The only histidine in the target, a DUF469 family protein from Akkermansiaceae, sat on a helix of mixed hydrophobic and acidic residues. That helix and the neighboring strands formed the site for a 116-residue nanobody. All structures and effects described here were predicted by a model, and none was tested in an experiment.

Target sequence: MKKRLRKKYRVGEFKELCFEFSFDYKGDVAAPECEQFLHAFVEECIEANGLDCEGNITDDSCNIIAKAVDPTQTSEAQRQAVKSWLEARSDVELKSFGELQDAWYASC

Starting nanobody: EVQLVESGGGLVQAGGSLRLFCAASGFSVSDAAMAWLRQAPGKRREWVALIFKGGFTFYADSVKDRFTISRDNAKNTVSLQMNSLKPEDTAIYFCARLEPYEASLWGQGTQVTVSS

Co-folded model of the target and the binder:
């Protein structure tokens, strides 16, 4: 398949990947420390690894989907770095951690 | 002097929409993590939506898909679009600048009342 068609149909080197995960935050969601935690998560876990993310919080649970800034470059190394960061936190309990998946058809 | 001023609150019927605005002075909203929080009578303050310097957004599950936080760097404002409002959304809404190592800066708040 020609490069132009691969780009148009988001296949081959133009396939976009993401990964989903969820965790419980063990602190008080209403306390200022939760805001500081989210700030650290975005800067140290997501942005420092070249990722973008979006998410939501329900009570003390966070549900996140992440992908590289260039989603065709989302990698297993980035996914493992996020998992390791979360596992190193004493204020986090990891609930689920998904595989790389096609961002075009993901439940984002 | 650093200041945040909220506006746009009022009385609205359930199912209606309202847009809140937060005007910042003394700093650029593009250089800070910003948030909307709310406090209902007799309840603890809760965060509602956050927007970070890189444009990442986070929403409380109770407002996800109904509320949208956004930033206008030219006007130096943060806004909260609130759709499909419920009586449970009745609260004083505060704009905040989040600080990683110290207490966040808050405005005075704007009242939102949703009637059935």
């Amino acid at each position: 398949m020609k490069k132009r068609l691969r780009k148009k149909y988001r296949v081959g080197e133009f396939k976009e990947l993401c990964f989903e995960f969820s965790f419980d935050y063990k602190g008080d969601v209403a306390a200022p420390e939760c805001e500081q935690f989210l700030h650290a998560f975005v800067e140290e876990c997501i942005e420092a690894n070249g990722l973008d993310c979006e998410g939501n919080i329900t009570d003390d649970s966070c549900n996140i989907i992440a992908k590289a800034v260039d989603p065709t470059q989302t990698s297993e190394a980035q996914r493992q770095a996020v998992k390791s960061w979360l596992e190193a936190r004493s204020d986090v309990e990891l609930k689920s951690f998904g595989e790389l998946q096609d961002a075009w058809y993901a439940s984002c | 002097e650093v200041q945040l001023v909220e506006s746009g609150g009022g009385l609205v019927q359930a199912g209606g929409s309202l847009r809140l605005f937060c005007a910042a002075s003394g700093f650029s909203v593009s250089d800070a993590a910003m948030a909307w929080l709310r406090q209902a009578p007799g309840k603890r303050r809760e965060w509602v939506a956050l927007i970070f310097k890189g444009g990442f957004t986070f929403y409380a599950d109770s407002v996800k898909d109904r509320f949208t936080i956004s930033r206008d760097n030219a006007k130096n404002t943060v806004s909260l679009q609130m759709n499909s409002l419920k009586p449970e959304d009745t609260a004083i809404y505060f704009c905040a600048r989040l600080e990683p190592y110290e207490a966040s800066l808050w405005g005075q708040g704007t009242q939102v009342t949703v009637s059935s």

Residues were numbered sequentially along each chain, not by an antibody scheme. At the start, CDR2 supplied most of the interface. Its F52 lay against target L38, H39 and V42, its K53 formed a salt bridge with target E43, and its F56 and F58 spanned helix and strand. From CDR3, L98 rested on target E35 and P100 on the histidine, H39. Each variant was built on the incumbent, the best design up to that point.

The predicted effect of G54→R/A103→Y on binding was detrimental. Binder G54, in CDR2, had only grazed target E47, and A103, in CDR3, had no consistent partner. The variant could not be placed reliably on the target, so contacts offered no explanation, and the starting design stayed.

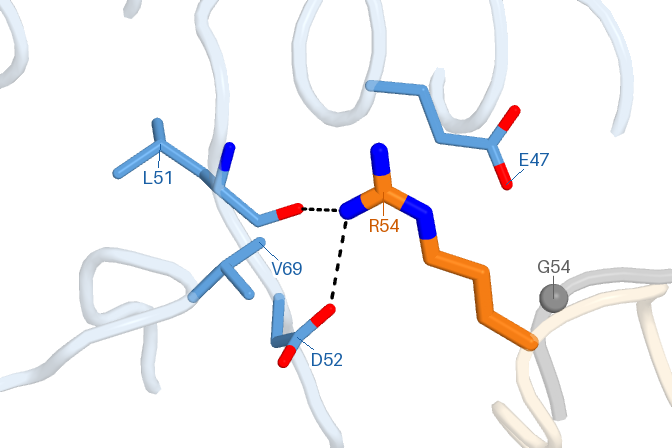
G54→R near target E47 and D52, with the old side chain in gray, the new one in orange and target residues in blue. Here and below, any dashes link polar atoms that lie close in one sampled model; the text follows the consensus of the predictions, so the two can differ.

K53→Q/P100→I yielded a binder expected to grip the target less firmly than the incumbent. Glutamine lacked the charge that had paired binder K53 with target E43, and isoleucine replaced the rigid proline ring on target H39. Either change could have mattered, but no dependable pose emerged, and both were dropped.

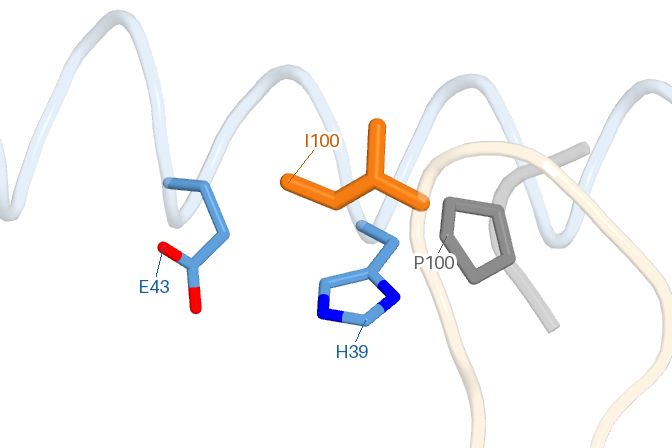
P100→I in the binder, beside target H39 and E43.

Judged against the incumbent, G54→R/F56→S/E99→T conferred improved predicted binding. Binder S56 gave up the phenylalanine's broad packing for hydrogen bonds to target E47 and the backbone of C53. Binder R54 also hydrogen-bonded to E47, while T99 in CDR3 remained peripheral. A new backbone hydrogen bond between binder T57 and target C53 suggested that CDR2 had settled closer along the strand. All three edits were carried forward, their separate contributions unknown.

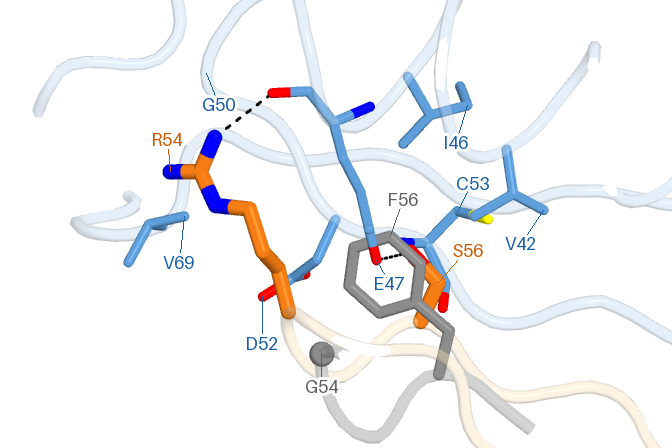
F56→S and G54→R, with target V42, I46, E47, D52 and C53.

The modelled effect of F52→D/S56→W was strongly detrimental. Aspartate put a charge where binder F52 had covered target L38, H39 and V42, and tryptophan put a bulky ring where the serine had made hydrogen bonds. Buried charge and crowding were plausible causes, although the variant had no trustworthy pose in which to check them.

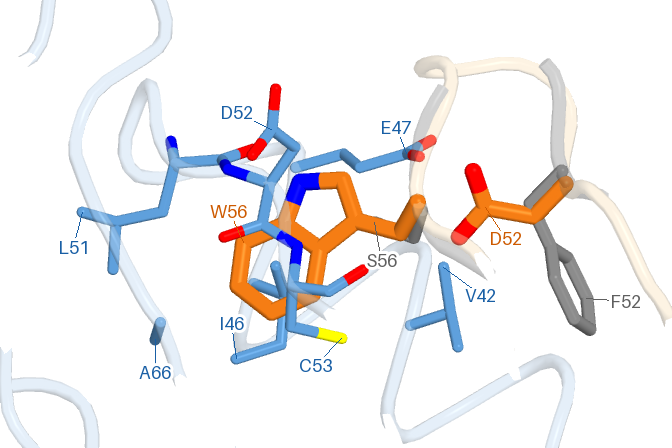
S56→W and F52→D laid onto the earlier design's pose, near target V42, E47 and C53.

Y101→K/E102→G produced a binder predicted to hold the target more firmly than the incumbent. In CDR3, Y101 had packed against target Q36, whereas K101 reached it through a backbone hydrogen bond. Binder E102 had lacked a steady contact, and G102 only brushed target E35 and Q36. Binder W47 and L50 also regained contact with target L38. Adding a positive charge and removing a negative one may have suited this acidic surface. Both edits were kept.

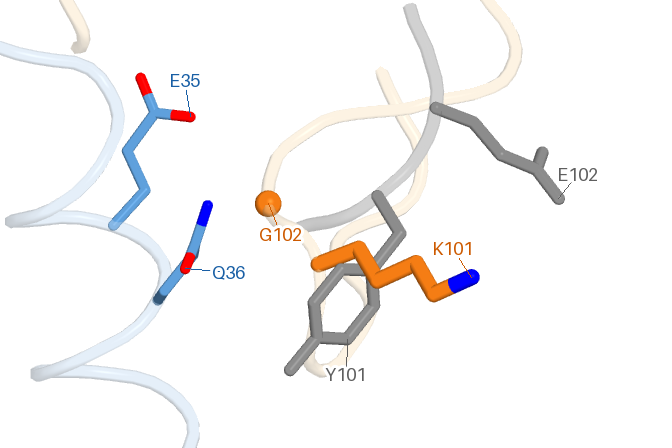
Y101→K and E102→G, next to target E35 and Q36.

Relative to the incumbent, F52→L/A103→L conferred greatly diminished binding in the model. Binder L52 still met target V42 and now touched E47, but it no longer covered L38 or H39, and binder S56 lost its hydrogen bonds to E47. Binder L103 kept a backbone hydrogen bond to target E35 and added packing there. The uncovered helix patch therefore seemed the likelier cause.

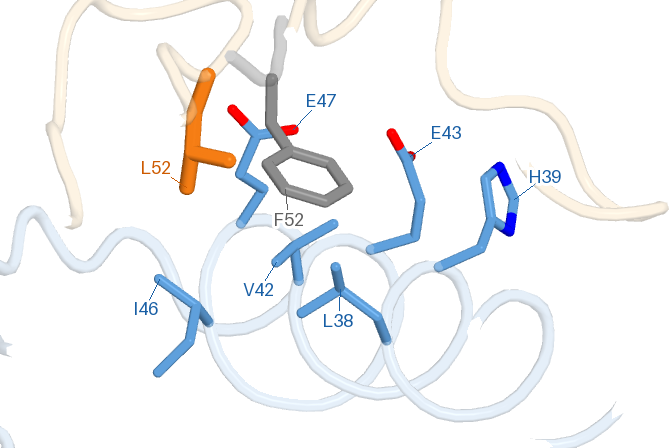
F52→L, shown with target L38, H39, V42 and E47.

The computed effect of T57→H/T99→V on binding was unfavorable. Binder H57, in CDR2, preserved the backbone pairing with target C53 and G55 and added a hydrogen bond and packing at E54. Binder position 99 stayed at the fringe of target H39. Elsewhere, framework D61 lost a hydrogen bond to target T58 and binder L98 came off H39, losses that may have outweighed the local gain.

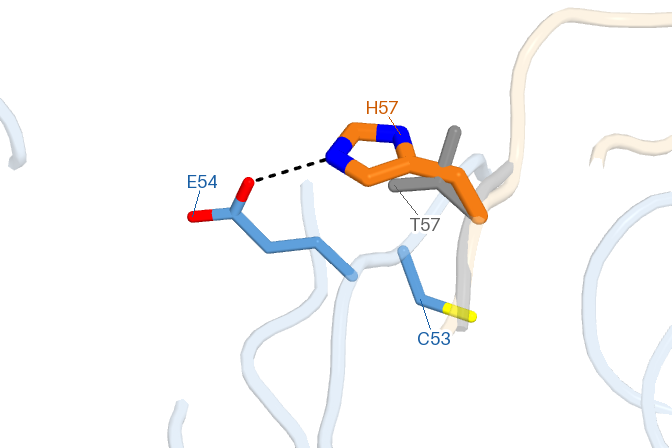
T57→H, alongside target C53 and E54.

R54→H/L98→Q/T99→K gave a binder with a weaker predicted grip than the incumbent's. Binder H54 still packed against and hydrogen-bonded to target E47. However, polar Q98 only skimmed target H39, where leucine had packed, and K99 made little contact. Binder W47 and L50 also left target L38. Thinner hydrophobic coverage of the helix was a reasonable explanation, though no single edit could be blamed.

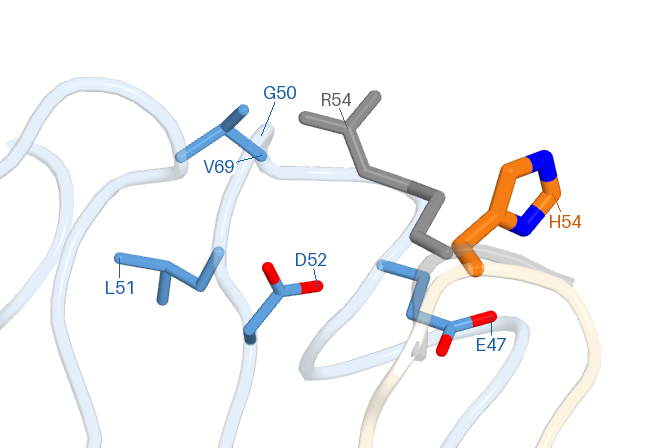
R54→H, near target E47, L51 and D52.

Measured against the incumbent's prediction, Y59→I/P100→G conferred diminished binding. Binder Y59, in CDR2, had paired its backbone with target G55 and I57; I59 kept only the G55 pairing and leaned on target N56. Binder G100 exchanged the proline's packing on target H39 for backbone hydrogen bonds to E35 and H39. Shorter strand pairing and a more flexible CDR3 could each have contributed.

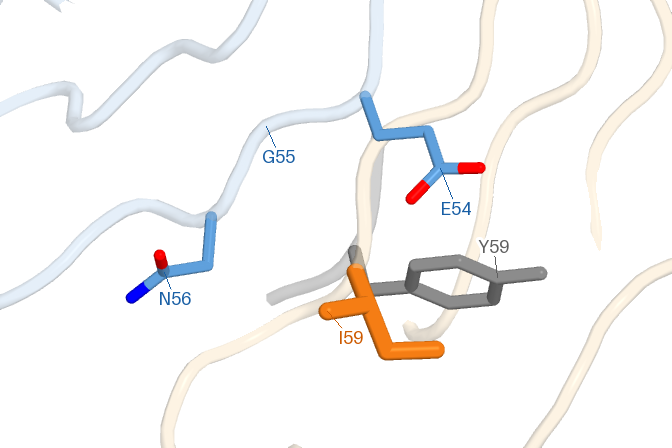
Y59→I, beside target E54, G55 and N56.

The predicted effect of K53→R/A103→Y on binding was favorable. Binder R53 maintained the salt bridge with target E43. Where A103 had offered target E35 only a backbone hydrogen bond, Y103 gave it a side-chain hydrogen bond and packing, and binder L98 gained contact with E35 too. Both edits entered the incumbent. A103→Y had earlier belonged to a losing pair, so the accompanying edit or the surrounding sequence evidently mattered.

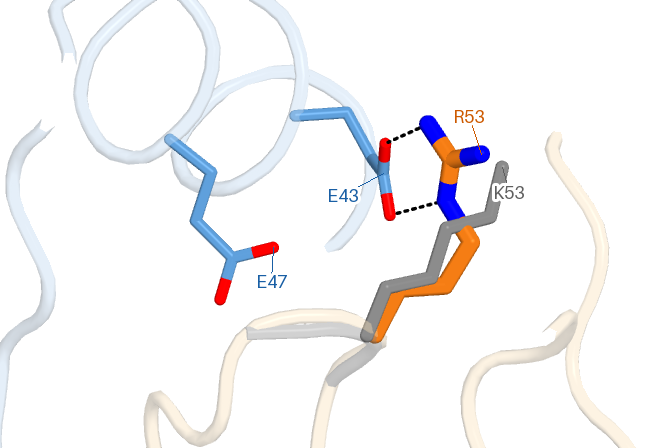
K53→R, with target E43 and E47.

F58→Y/Y59→D yielded a binder expected to grip far less firmly than the incumbent. The contacts did not explain the drop: binder Y58 met the same target residues as F58 (L38, F41, V42, C53, G55 and I64), and D59 kept the backbone pairing, losing only the packing on target E54. Chemistry suggested two possible costs, a hydroxyl in a hydrophobic pocket and a carboxylate near a glutamate.

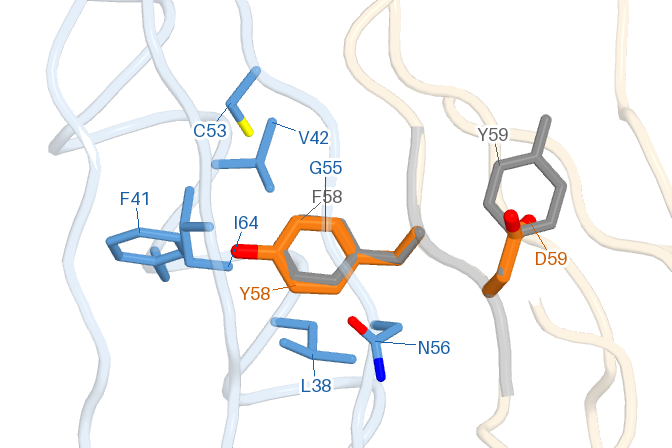
F58→Y and Y59→D, among target L38, F41, V42, C53 and I64.

Compared with the incumbent, R54→N/G55→P/Y103→W conferred weaker modelled binding. Binder N54 touched target E47 and D52 and hydrogen-bonded to the backbone of L51, but binder positions 54, 55 and 56 all lost their backbone hydrogen bonds to E47. Proline, having no amide hydrogen to donate, may have disrupted this CDR2 turn. Binder W103 still packed against target E35 but lacked the tyrosine's hydrogen bond.

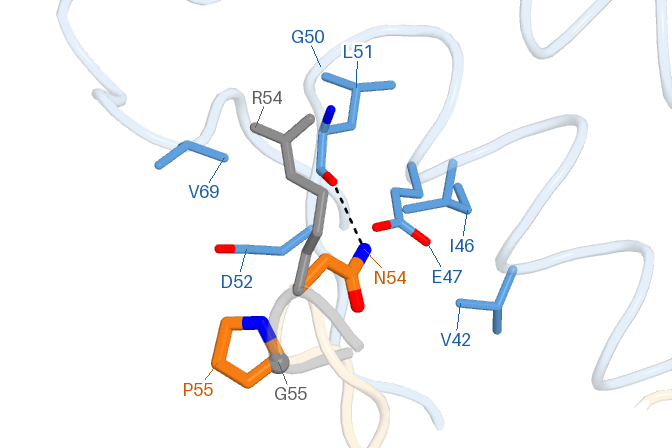
R54→N and G55→P, near target E47, L51 and D52.

The effect of A33→S/F52→I/T57→I on computed binding was favorable. In CDR1, S33 turned a marginal contact with target H39 into a hydrogen bond. Binder I52 covered target L38, H39 and V42 as the phenylalanine had, and binder I57 added packing on target E54 while keeping its backbone pairing. Binder R53 also settled against target H39 and E43. Together these gains apparently outweighed the loss of the hydrogen bonds from binder S56 to target E47, and all three edits were adopted.

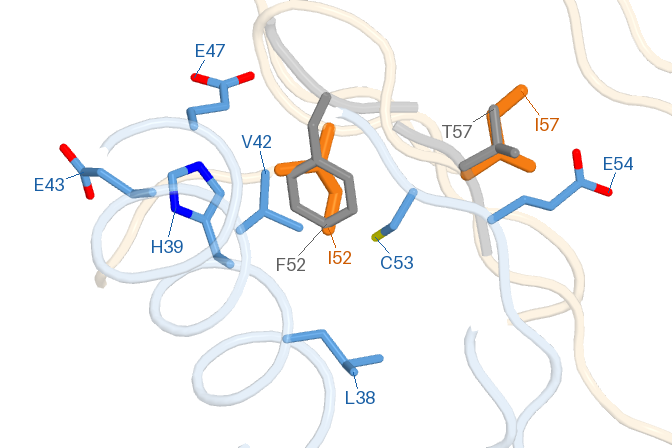
F52→I and T57→I, with target L38, H39, V42, C53 and E54.

I52→L/I57→Y made a binder predicted to hold the target much less firmly than the incumbent. Binder L52 again missed target L38, and its neighbor R53 lost packing on target H39, E43 and E47. Binder Y57 retained the strand contacts and added a hydrogen bond to target E54. Both variants with leucine at 52 had now fallen sharply, which suggested that shape mattered there as well as hydrophobicity, though neither tested leucine alone.

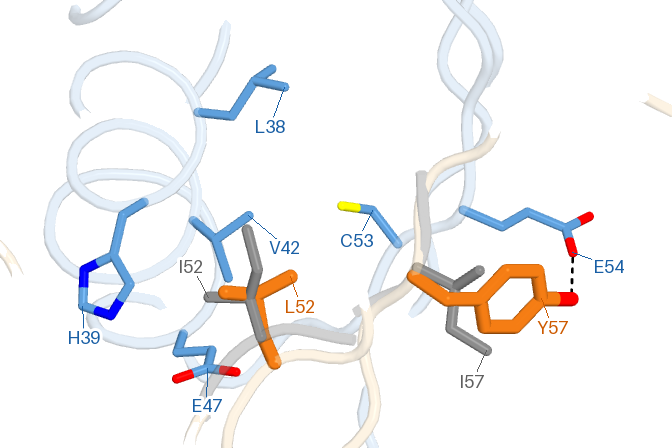
Binder edits I57→Y and I52→L, beside target L38, H39, V42 and E54.

Judged against the incumbent, S56→L/F58→D conferred severely diminished predicted binding. Binder F58 had filled the hydrophobic pocket between the target's helix and strands, a poor setting for a short, charged aspartate. Leucine at 56 could not reproduce the serine's hydrogen bond to the backbone of target C53. With no reliable placement of the variant, these explanations remained inferences from the old contacts.

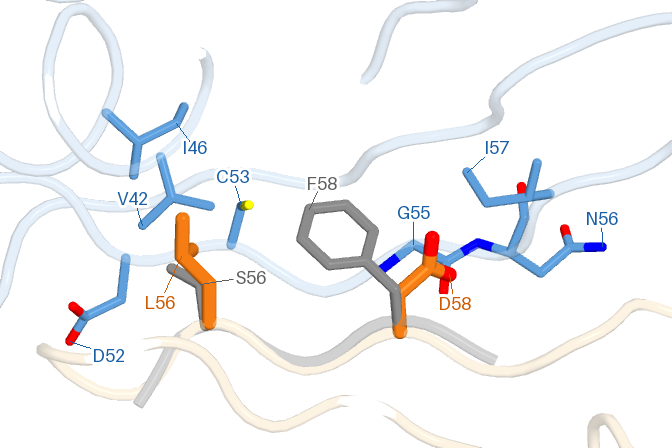
F58→D and S56→L laid onto the earlier design's pose, with target V42, C53, G55 and I57.

The modelled effect of I52→T/G102→H on binding was highly detrimental. Threonine kept the branching of binder I52 but was smaller and more polar, probably a poor match for target L38 and V42. Histidine added bulk where binder G102 had scarcely reached target Q36. The model settled on no convincing complex, leaving the cause unresolved.

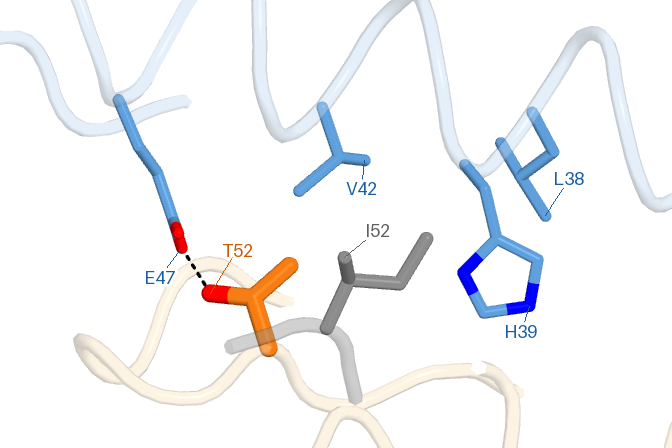
I52→T, near target L38, H39 and V42.

S56→N/F58→A/L98→F yielded a binder whose expected grip was far weaker than the incumbent's. Alanine removed the ring from the target's pocket, while the other edits enlarged binder side chains that had rested on target V42 and C53 and on E35 and H39. No pose could be trusted. An emptied pocket was a plausible cause, consistent with the steep decline of the other variants that replaced F58.

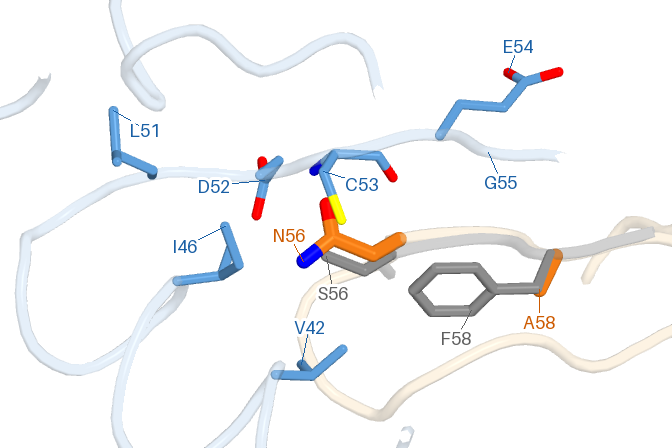
F58→A and S56→N laid onto the earlier design's pose, near target V42, I46, C53 and G55.

The best design overall was the incumbent established by A33→S/F52→I/T57→I. It differed from the start by A33→S/F52→I/K53→R/G54→R/F56→S/T57→I/E99→T/Y101→K/E102→G/A103→Y. Its predicted binding was far better than that of the starting nanobody, and its interface was modelled with confidence.

Final nanobody: EVQLVESGGGLVQAGGSLRLFCAASGFSVSDASMAWLRQAPGKRREWVALIIRRGSIFYADSVKDRFTISRDNAKNTVSLQMNSLKPEDTAIYFCARLTPKGYSLWGQGTQVTVSS

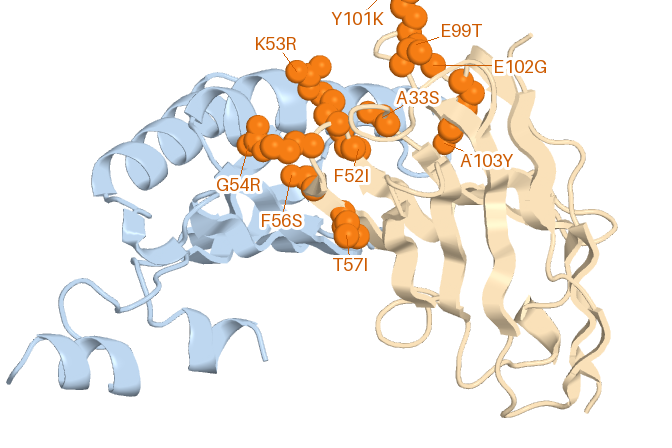
The whole final complex, with the target in pale blue, the binder in pale orange and the side chains that differ from the start as orange spheres.

The predictions favored a binder whose CDR2 paired with the target's strand while covering the hydrophobic face of the helix. The backbones of binder I57, Y59 and D61 ran along target C53, G55 and I57. Phenylalanine at binder position 58 filled the pocket lined by target L38, F41, V42 and I64. Isoleucine or phenylalanine at 52 covered target L38, H39 and V42, and a small serine at 56 hydrogen-bonded to the backbone of target C53.

Around that core, the favored designs met the target's acids with positive charges and hydrogen-bond donors: binder R53 at target E43 and E47, R54 at E47 and D52, and Y103 at E35. Binder S33, L98 and P100 surrounded target H39, while W47 and L50 extended the packing along the helix.

Because every variant combined edits, the cautions were inferences. The predictions disfavored variants that replaced binder F58, even with tyrosine, put leucine or a polar residue at 52, placed proline at 55, or gave up Y59, L98 or P100. An added hydrogen bond to target E54 did not rescue either variant that gained one while losing packing on the helix.